# Side-chain replacements in a minibinder against a YorD domain-containing protein

The target is the bacteriophage SP-beta YorD domain-containing protein from Clostridiaceae.

Target sequence: MRYAQIDENGICFADSYLSGEVNANDMVPLDENVISPLGKKYCDGKWQEVEQLQQIQLENDTEMIMQAITDLELENIKAQQQRQALAQQITNLELMILQGGE

Starting binder sequence: SNGAEMLREATKRFLENVIEDHPDWRVRVTVEPGVHEDDKDGPLPLFEFRIVVYDKNDRSRPIYFKISLKFAFVATGFKDVMRAVAELLLQKLN

Structure prediction before any mutation:
Amino acid sequence: MRYAQIDENGICFADSYLSGEVNANDMVPLDENVISPLGKKYCDGKWQEVEQLQQIQLENDTEMIMQAITDLELENIKAQQQRQALAQQITNLELMILQGGE
Amino acid sequence: SNGAEMLREATKRFLENVIEDHPDWRVRVTVEPGVHEDDKDGPLPLFEFRIVVYDKNDRSRPIYFKISLKFAFVATGFKDVMRAVAELLLQKLN
């Protein structure tokens, strides 16, 4: 299944071929033979050209990539902490049930 | 390029962690720089990810991902792309 991933403004930042179906607000289905909507805006079921400011190519592409990797690693750590917090909450609820039956 | 290799390693590391409860499954990742040329503003640089996740004991049913990520959106979009891949992987393996 092919999807356009869109940001909060509807701008397509990724064109993805996934081995399954996804149902999410940021994932717009694409026919496999359509021209990629990268950089276009999704509005009312249609892709629109967007007037883009001229992109300034920075010589620090490595720095941008390191930031992206760091952000992914931070998200993973937050997800692990949330799972640990949920596990503690479930344990606390189980103890309350065993101790009080309420 | 060096940026593509950094993204490849980070992707492989992240997805291996996502599937750590499935020890028979393996992750293969390539990342290549590329361009999208269907734009009046000229070529748009991008990274092309190819991800294969497979059972070492049954290679007949691999899980494929092919993703074109705009270069300008790597800082904000890479984690969202990886989240979508991870959610799909877990749905298929669990």
């Amino acid at each position: 299944m092919r999807y356009a991933q869109i940001d909060e403004n509807g701008i397509c930042f990724a064109d993805s071929y996934l081995s399954g179906e996804v149902n999410a607000n940021d994932m717009v289905p694409l026919d496999e033979n359509v021209i990629s909507p990268l950089g276009k805006k999704y509005c009312d079921g249609k892709w629109q050209e967007v007037e883009q400011l001229q992109q300034i190519q920075l010589e620090n592409d490595t720095e941008m990539i390191m930031q992206a990797i760091t952000d992914l690693e931070l998200e993973n750590i937050k997800a692990q902490q949330q799972r640990q917090a949920l596990a503690q909450q479930i344990t606390n609820l189980e103890l309350m049930i065993l101790q009080g039956g309420e | 390029s060096n940026g593509a290799e950094m993204l490849r390693e980070a992707t492989k590391r992240f997805l291996e962690n996502v599937i750590e409860d499935h020890p028979d499954w393996r992750v293969r990742v390539t990342v290549e720089p590329g361009v999208h040329e269907d734009d009046k503003d000229g070529p748009l640089p991008l990274f092309e990810f190819r991800i294969v996740v497979y059972d070492k004991n049954d290679r007949s049913r691999p899980i494929y991902f092919k993703i074109s990520l705009k270069f300008a959106f790597v800082a904000t979009g890479f984690k969202d792309v990886m989240r979508a891949v991870a959610e799909l992987l877990l749905q298929k393996l669990n």

All structures and binding effects described here are computed predictions, and none has been measured.

## 1. S68K

Predicted binding after S68K is about the same. In the binder's third strand, serine and lysine both form a backbone hydrogen bond with target Asp15. That pairing does not involve the side chain, which may explain the tolerance. The starting design remains the current lead.

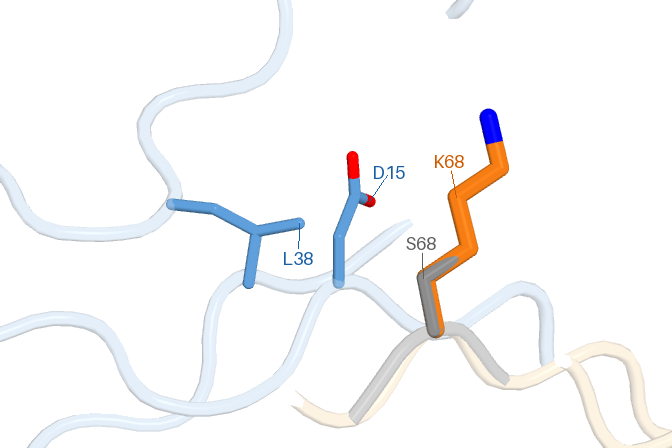
S68K, with the old side chain in gray, the new one in orange, and target Asp15 and Leu38 in blue. Throughout, dashed lines are the polar contacts of just the one model drawn; the text counts only contacts that most of the models share.

## 2. A75Y

For A75Y, the prediction is that binding holds steady. Ala75, in the binder's second helix, only grazes target Met64, Ala68 and Asp71, whereas tyrosine rests against Met64, Gln67 and Ala68. The added contact brings no evident benefit, and alanine stays.

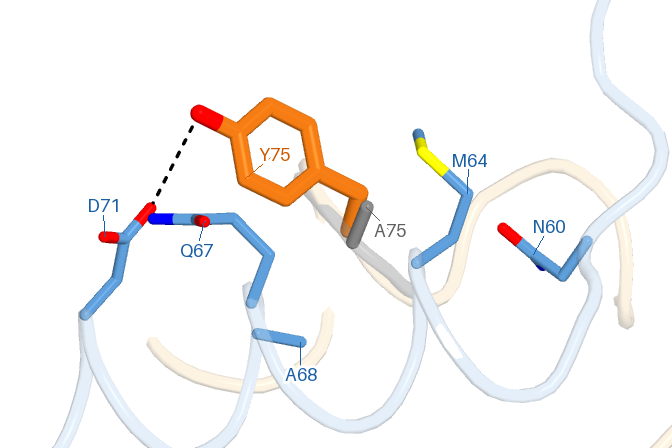
A75Y beside target Met64, Gln67, Ala68 and Asp71.

## 3. D80R

Introduced into the current lead, D80R produces a predicted gain in binding. Asp80, in the binder's second helix, lies against target Phe13. Arginine keeps that contact, hydrogen-bonds to the backbone of target Ile6, and forms salt bridges with target Glu8 and Asp26. A long, positive side chain probably suits this acidic neighborhood better than a short, negative one. The replacement is carried forward.

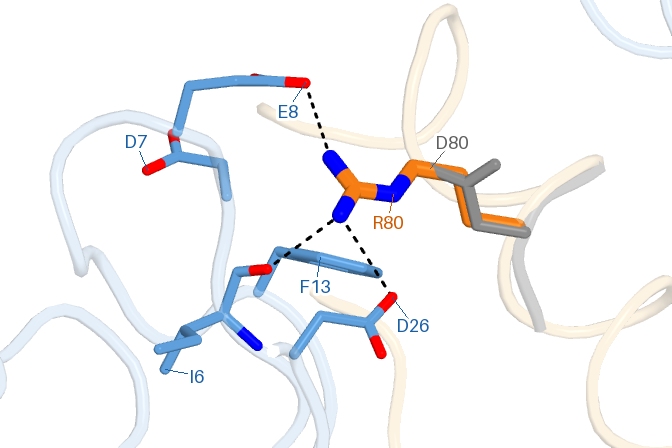
D80R among target Ile6, Glu8, Phe13 and Asp26.

## 4. H36K

Binding after H36K is predicted to be essentially unchanged. Lysine, in the binder's first strand, preserves histidine's packing against target Ser36 and Leu38 but loses its hydrogen bond to the Ser36 backbone. Binder Asp39 also comes near the similarly charged target Glu49. Histidine is retained.

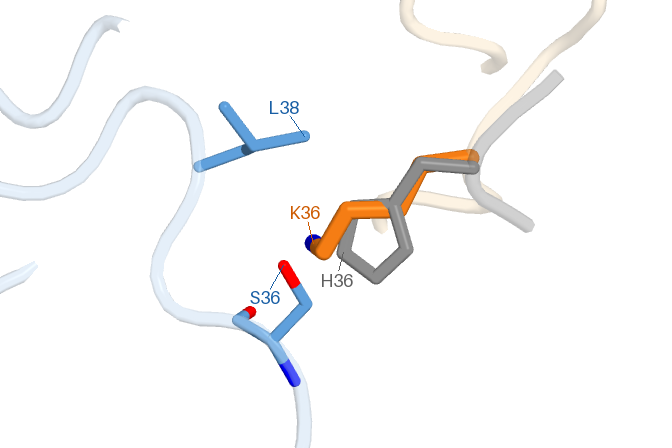
H36K next to target Ser36 and Leu38.

## 5. F14D, L69Y and K92M

For F14D, L69Y and K92M together, the prediction is that binding deteriorates sharply. In the current lead, Phe14 of the first helix contacts target Leu72 and Asn76, Leu69 of the third strand meets target Phe13, and Lys92 of the second helix hydrogen-bonds to the backbone of target Ser19.

The variant cannot be reliably placed on the target, so its contacts are unknown. A charge beside target Leu72, crowding at target Phe13 or a lost hydrogen bond could each contribute, but their effects cannot be separated. None of the replacements is kept.

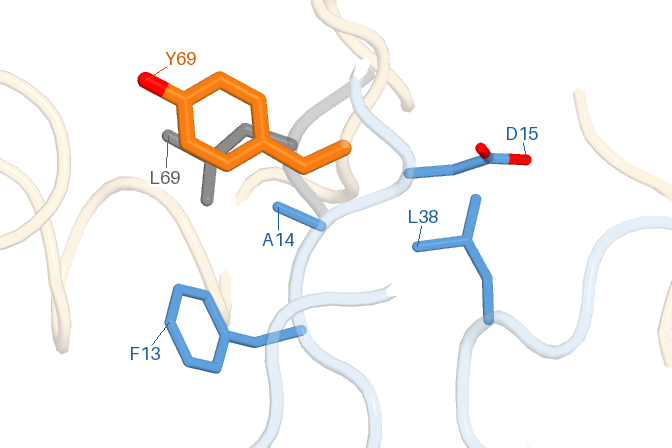
L69Y, overlaid on the earlier design's pose, near target Phe13, Ala14, Asp15 and Leu38.

## 6. L88D

Placed in the current lead, L88D yields a gain in computed binding. Leu88, in the binder's second helix, touches target Leu18, Gly20 and Val22. Aspartate instead hydrogen-bonds to the backbone of target Ser19 and Gly20 and to the Ser19 side chain, while binder Phe65 gains contact with that serine. This target loop appears to favor a partner for its polar groups over hydrophobic packing alone. Asp88 joins the current lead.

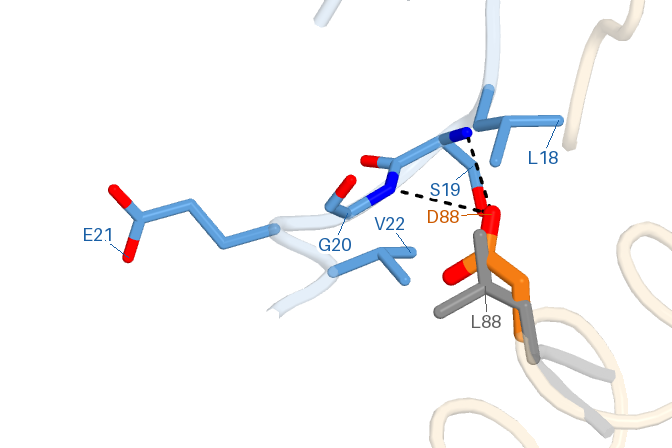
L88D alongside target Leu18, Ser19, Gly20 and Val22.

## 7. I67R

Predicted binding after I67R is far weaker. Ile67 sits against target Ser16, between binder residues that pair with the target backbone. No dependable bound arrangement emerges with arginine. Its length and charge plausibly disrupt a close fit between the strands, so isoleucine stays.

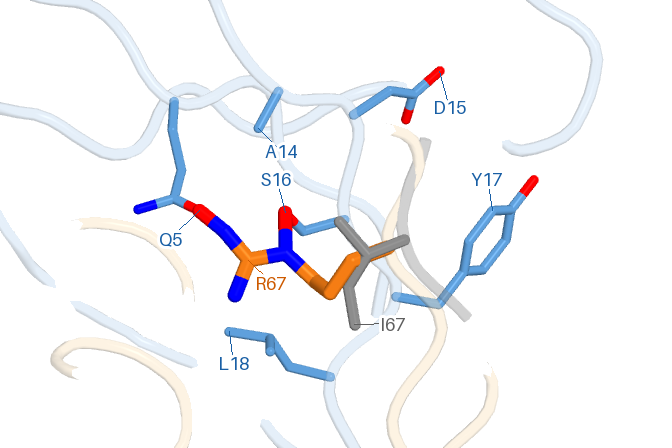
I67R with target Gln5 and the stretch from Ala14 to Leu18.

## 8. F71K

The expectation for F71K is that binding holds steady. In the current lead, loop residue Phe71 only brushes target Leu58 and Met64, while lysine contacts target Asn60. Elsewhere, binder Asn17, Leu46 and Lys70 gain contact with target Asn76, Leu38 and Phe13, respectively, and binder Phe73 loses target Ile11. These shifts may offset one another, and the replacement is not adopted.

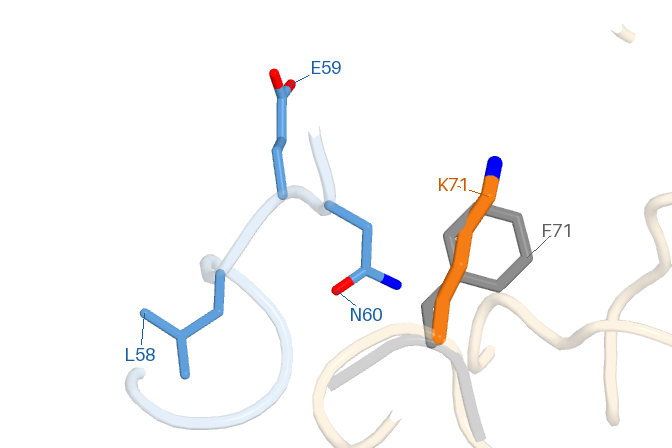
F71K near target Leu58, Glu59 and Asn60.

## 9. K70L

Introduced into the current lead, K70L strengthens modelled binding. This third-strand position keeps its backbone hydrogen bond with target Phe13, but its packing shifts from target Gly39 to Phe13 and Leu38. Lysine can also reach those residues in other variants, so the advantage probably lies in covering them with a wholly nonpolar side chain. Leu70 is carried forward.

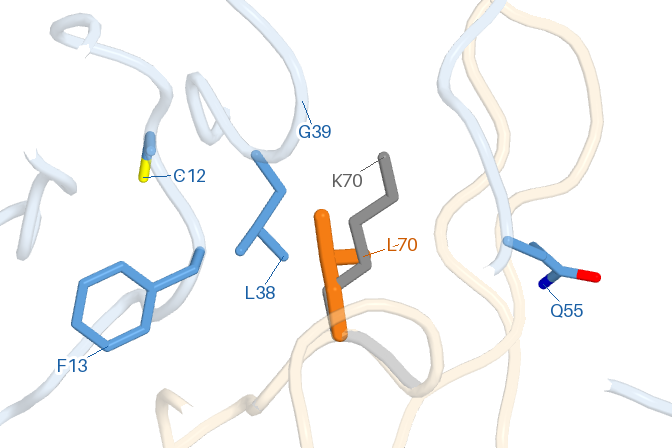
K70L beside target Phe13, Leu38 and Gly39.

## 10. Y64P

Computed binding after Y64P is about the same. Tyr64, in the binder's third strand, makes only glancing contact with target Tyr17 and Ser19. With proline, the backbone hydrogen-bonds to Ser19, but binder Phe65 loses its packing against that serine and binder Asp88 loses its bond to the serine's side chain. The exchange appears even, and tyrosine remains.

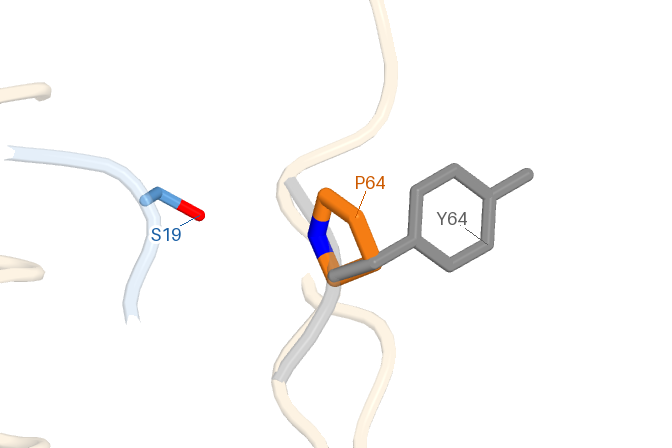
Y64P next to target Ser19.

## 11. D39P

For D39P, the prediction is that binding stays level. Neither residue at this binder loop position touches the target consistently. A hydrogen bond appears elsewhere, between binder Asn17 and target Gln80, without evident benefit. The current lead is unchanged.

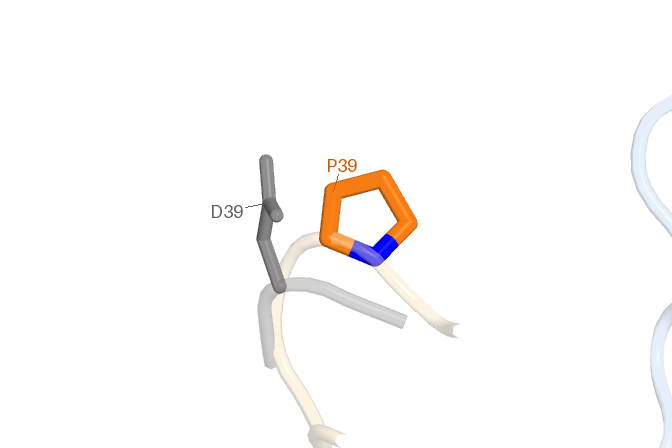
D39P, with no target residue close enough to be drawn.

## 12. G3F

Added to the current lead, G3F produces no net change in predicted binding. Gly3, in the binder's first helix, scarcely reaches target Ile65, whereas phenylalanine lies against target Asp61, Thr62 and Ile65. The contacts do not explain why the extra packing fails to help. Glycine is kept.

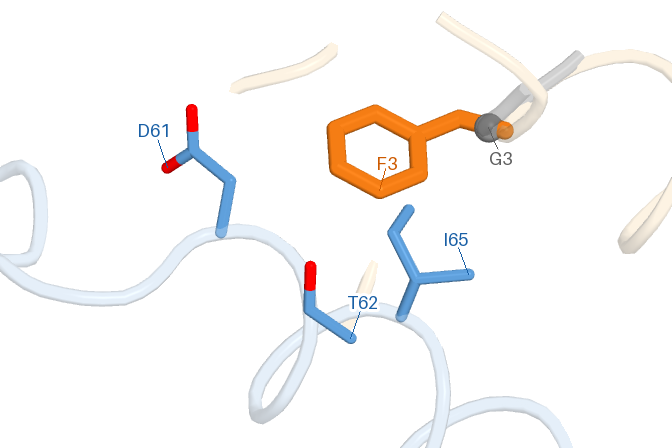
G3F beside target Asp61, Thr62 and Ile65.

## 13. F65Y, K66Y and F71K

Binding after F65Y, K66Y and F71K is expected to be much the same. Both third-strand tyrosines reproduce their predecessors' contacts: Tyr65 meets target Leu18 and Ser19, and Tyr66 keeps the packing and backbone pairing with target Tyr17. Binder Phe71, here modelled against target Asp61 and Met64, gives way to a lysine that forms a salt bridge with Asp61. Binder Asp88 meanwhile loses its hydrogen bond to the target Ser19 side chain. The set is not carried forward.

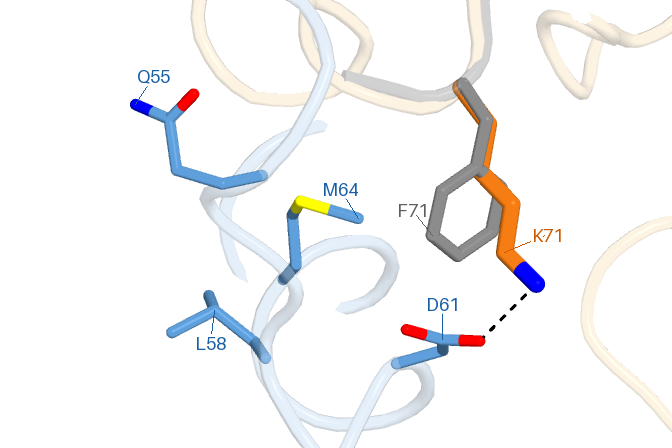
F71K among target Gln55, Leu58, Asp61 and Met64.

## 14. Y64L

The computed result for Y64L is that binding holds steady. Like tyrosine, leucine only skims target Tyr17 and Ser19, and it comes marginally within reach of target Leu18. Together with the proline step, this suggests that the side chain at binder position 64 contributes little. Tyrosine again stays.

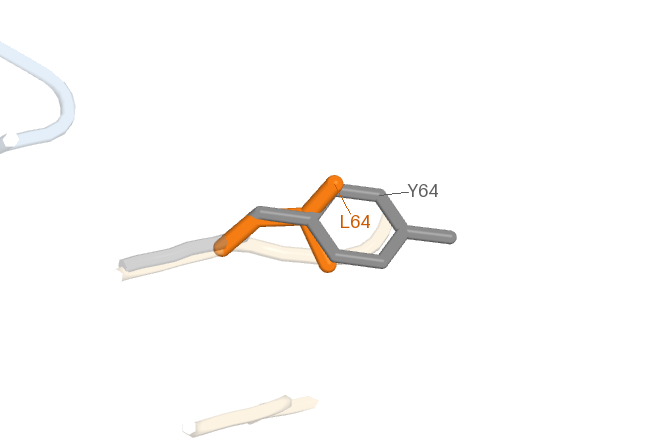
Y64L, with no target residue near enough to be shown.

## 15. D41L, F65L and E87F

Introduced together into the current lead, D41L, F65L and E87F produce a predicted gain in binding. Binder loop residue Asp41 sits near the negative charge of target Glu49, whereas leucine lies along target Glu51, Gln52 and Leu53. Binder Leu65 preserves phenylalanine's contacts with target Leu18 and Ser19. In the second helix, Glu87 has no consistent partner, but Phe87 reaches target Val22.

Binder Phe71 and Asp88 also gain packing against target Ile56 and Leu18, respectively, and the backbone of binder Arg80 hydrogen-bonds to target Gln5. Reduced repulsion and added nonpolar contact are plausible causes, although no single replacement can be credited. All three are kept.

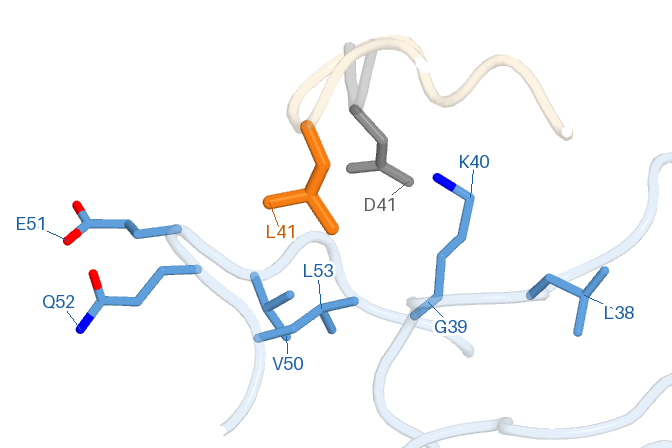
D41L alongside target Val50, Glu51, Gln52 and Leu53.

## 16. S68V, F71W and R83G

Predicted binding after S68V, F71W and R83G is much weaker. In the current lead, Ser68 pairs with the backbone of target Asp15, Phe71 contacts target Ile56, Asp61 and Met64, and Arg83 forms a salt bridge with target Glu75.

The variant's placement is too uncertain to assign contacts. Glycine cannot make the salt bridge and may loosen the second helix, while valine or tryptophan might crowd the interface. The cause remains unresolved, and the set is dropped.

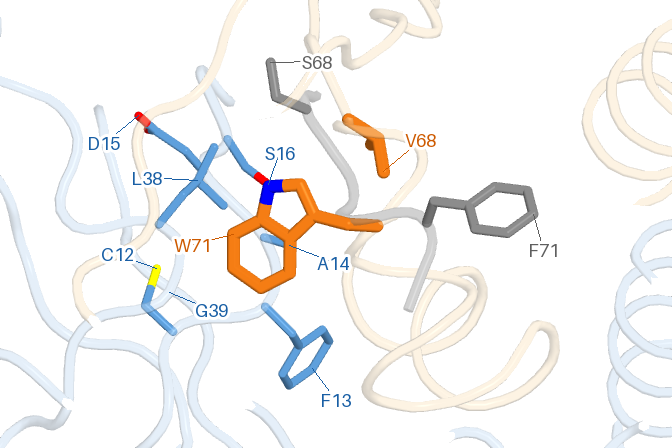
F71W and S68V, overlaid on the earlier design's pose, with target Phe13, Asp15 and Leu38.

## 17. A75M

For A75M, the prediction is that binding holds steady. Methionine extends from the second helix to target Leu58, Met64 and Gln67, where alanine makes little contact. However, binder Phe71 loses target Ile56 and binder Val74 loses target Met64. As with tyrosine here, extra bulk seems to offer no net advantage, and alanine is retained.

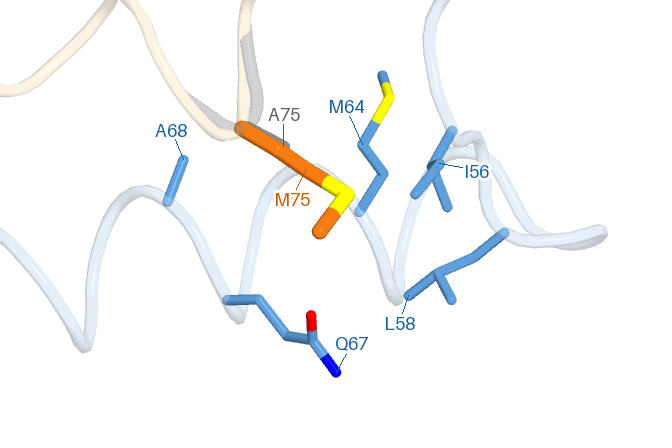
A75M among target Ile56, Leu58, Met64 and Gln67.

## The best design and what the predictions favor

The best design of the series carries D41L, F65L, K70L, D80R, E87F and L88D, and is predicted to bind far better than the start.

Final binder sequence: SNGAEMLREATKRFLENVIEDHPDWRVRVTVEPGVHEDDKLGPLPLFEFRIVVYDKNDRSRPIYLKISLLFAFVATGFKRVMRAVAFDLLQKLN

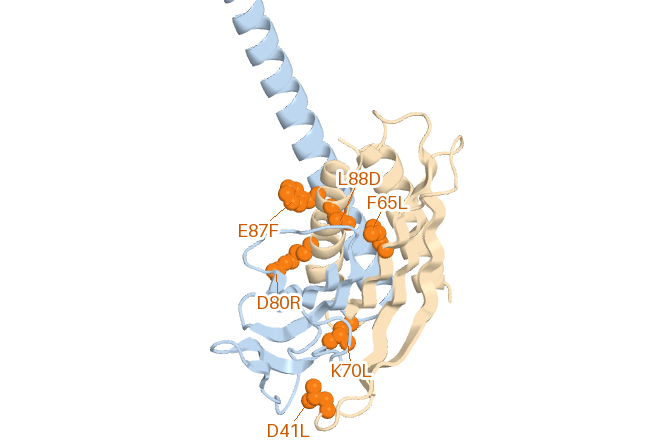
The final complex, with the target in pale blue, the binder in pale orange and side chains that differ from the start as orange spheres.

The predictions favor a binder that pairs with the target's strand while covering its helix. Binder positions 66, 68 and 70 make backbone hydrogen bonds with target Tyr17, Asp15 and Phe13, flanked by aliphatic side chains at 67 and 69. Nonpolar binder residues, including Met6, Leu7, Phe14, Val74, Phe78 and Met82, cover the helical face around target Ile65, Ile69 and Leu72. Binder Arg13 and Arg83 add salt bridges to target Glu73 and Glu75. Most of these roles rest on modelled contacts alone.

The clearest preferences, each isolated by a single replacement, are arginine at binder position 80 near target Asp26, aspartate at 88 to hydrogen-bond with the target's Ser19–Gly20 loop, and leucine at 70 against target Phe13 and Leu38. Binder Leu41, Leu65 and Phe87 are favored as a group.

Larger side chains at binder positions 3 and 75 add contact without improving predicted binding. The predictions argue strongly against arginine at 67, against F14D combined with L69Y and K92M, and against S68V combined with F71W and R83G.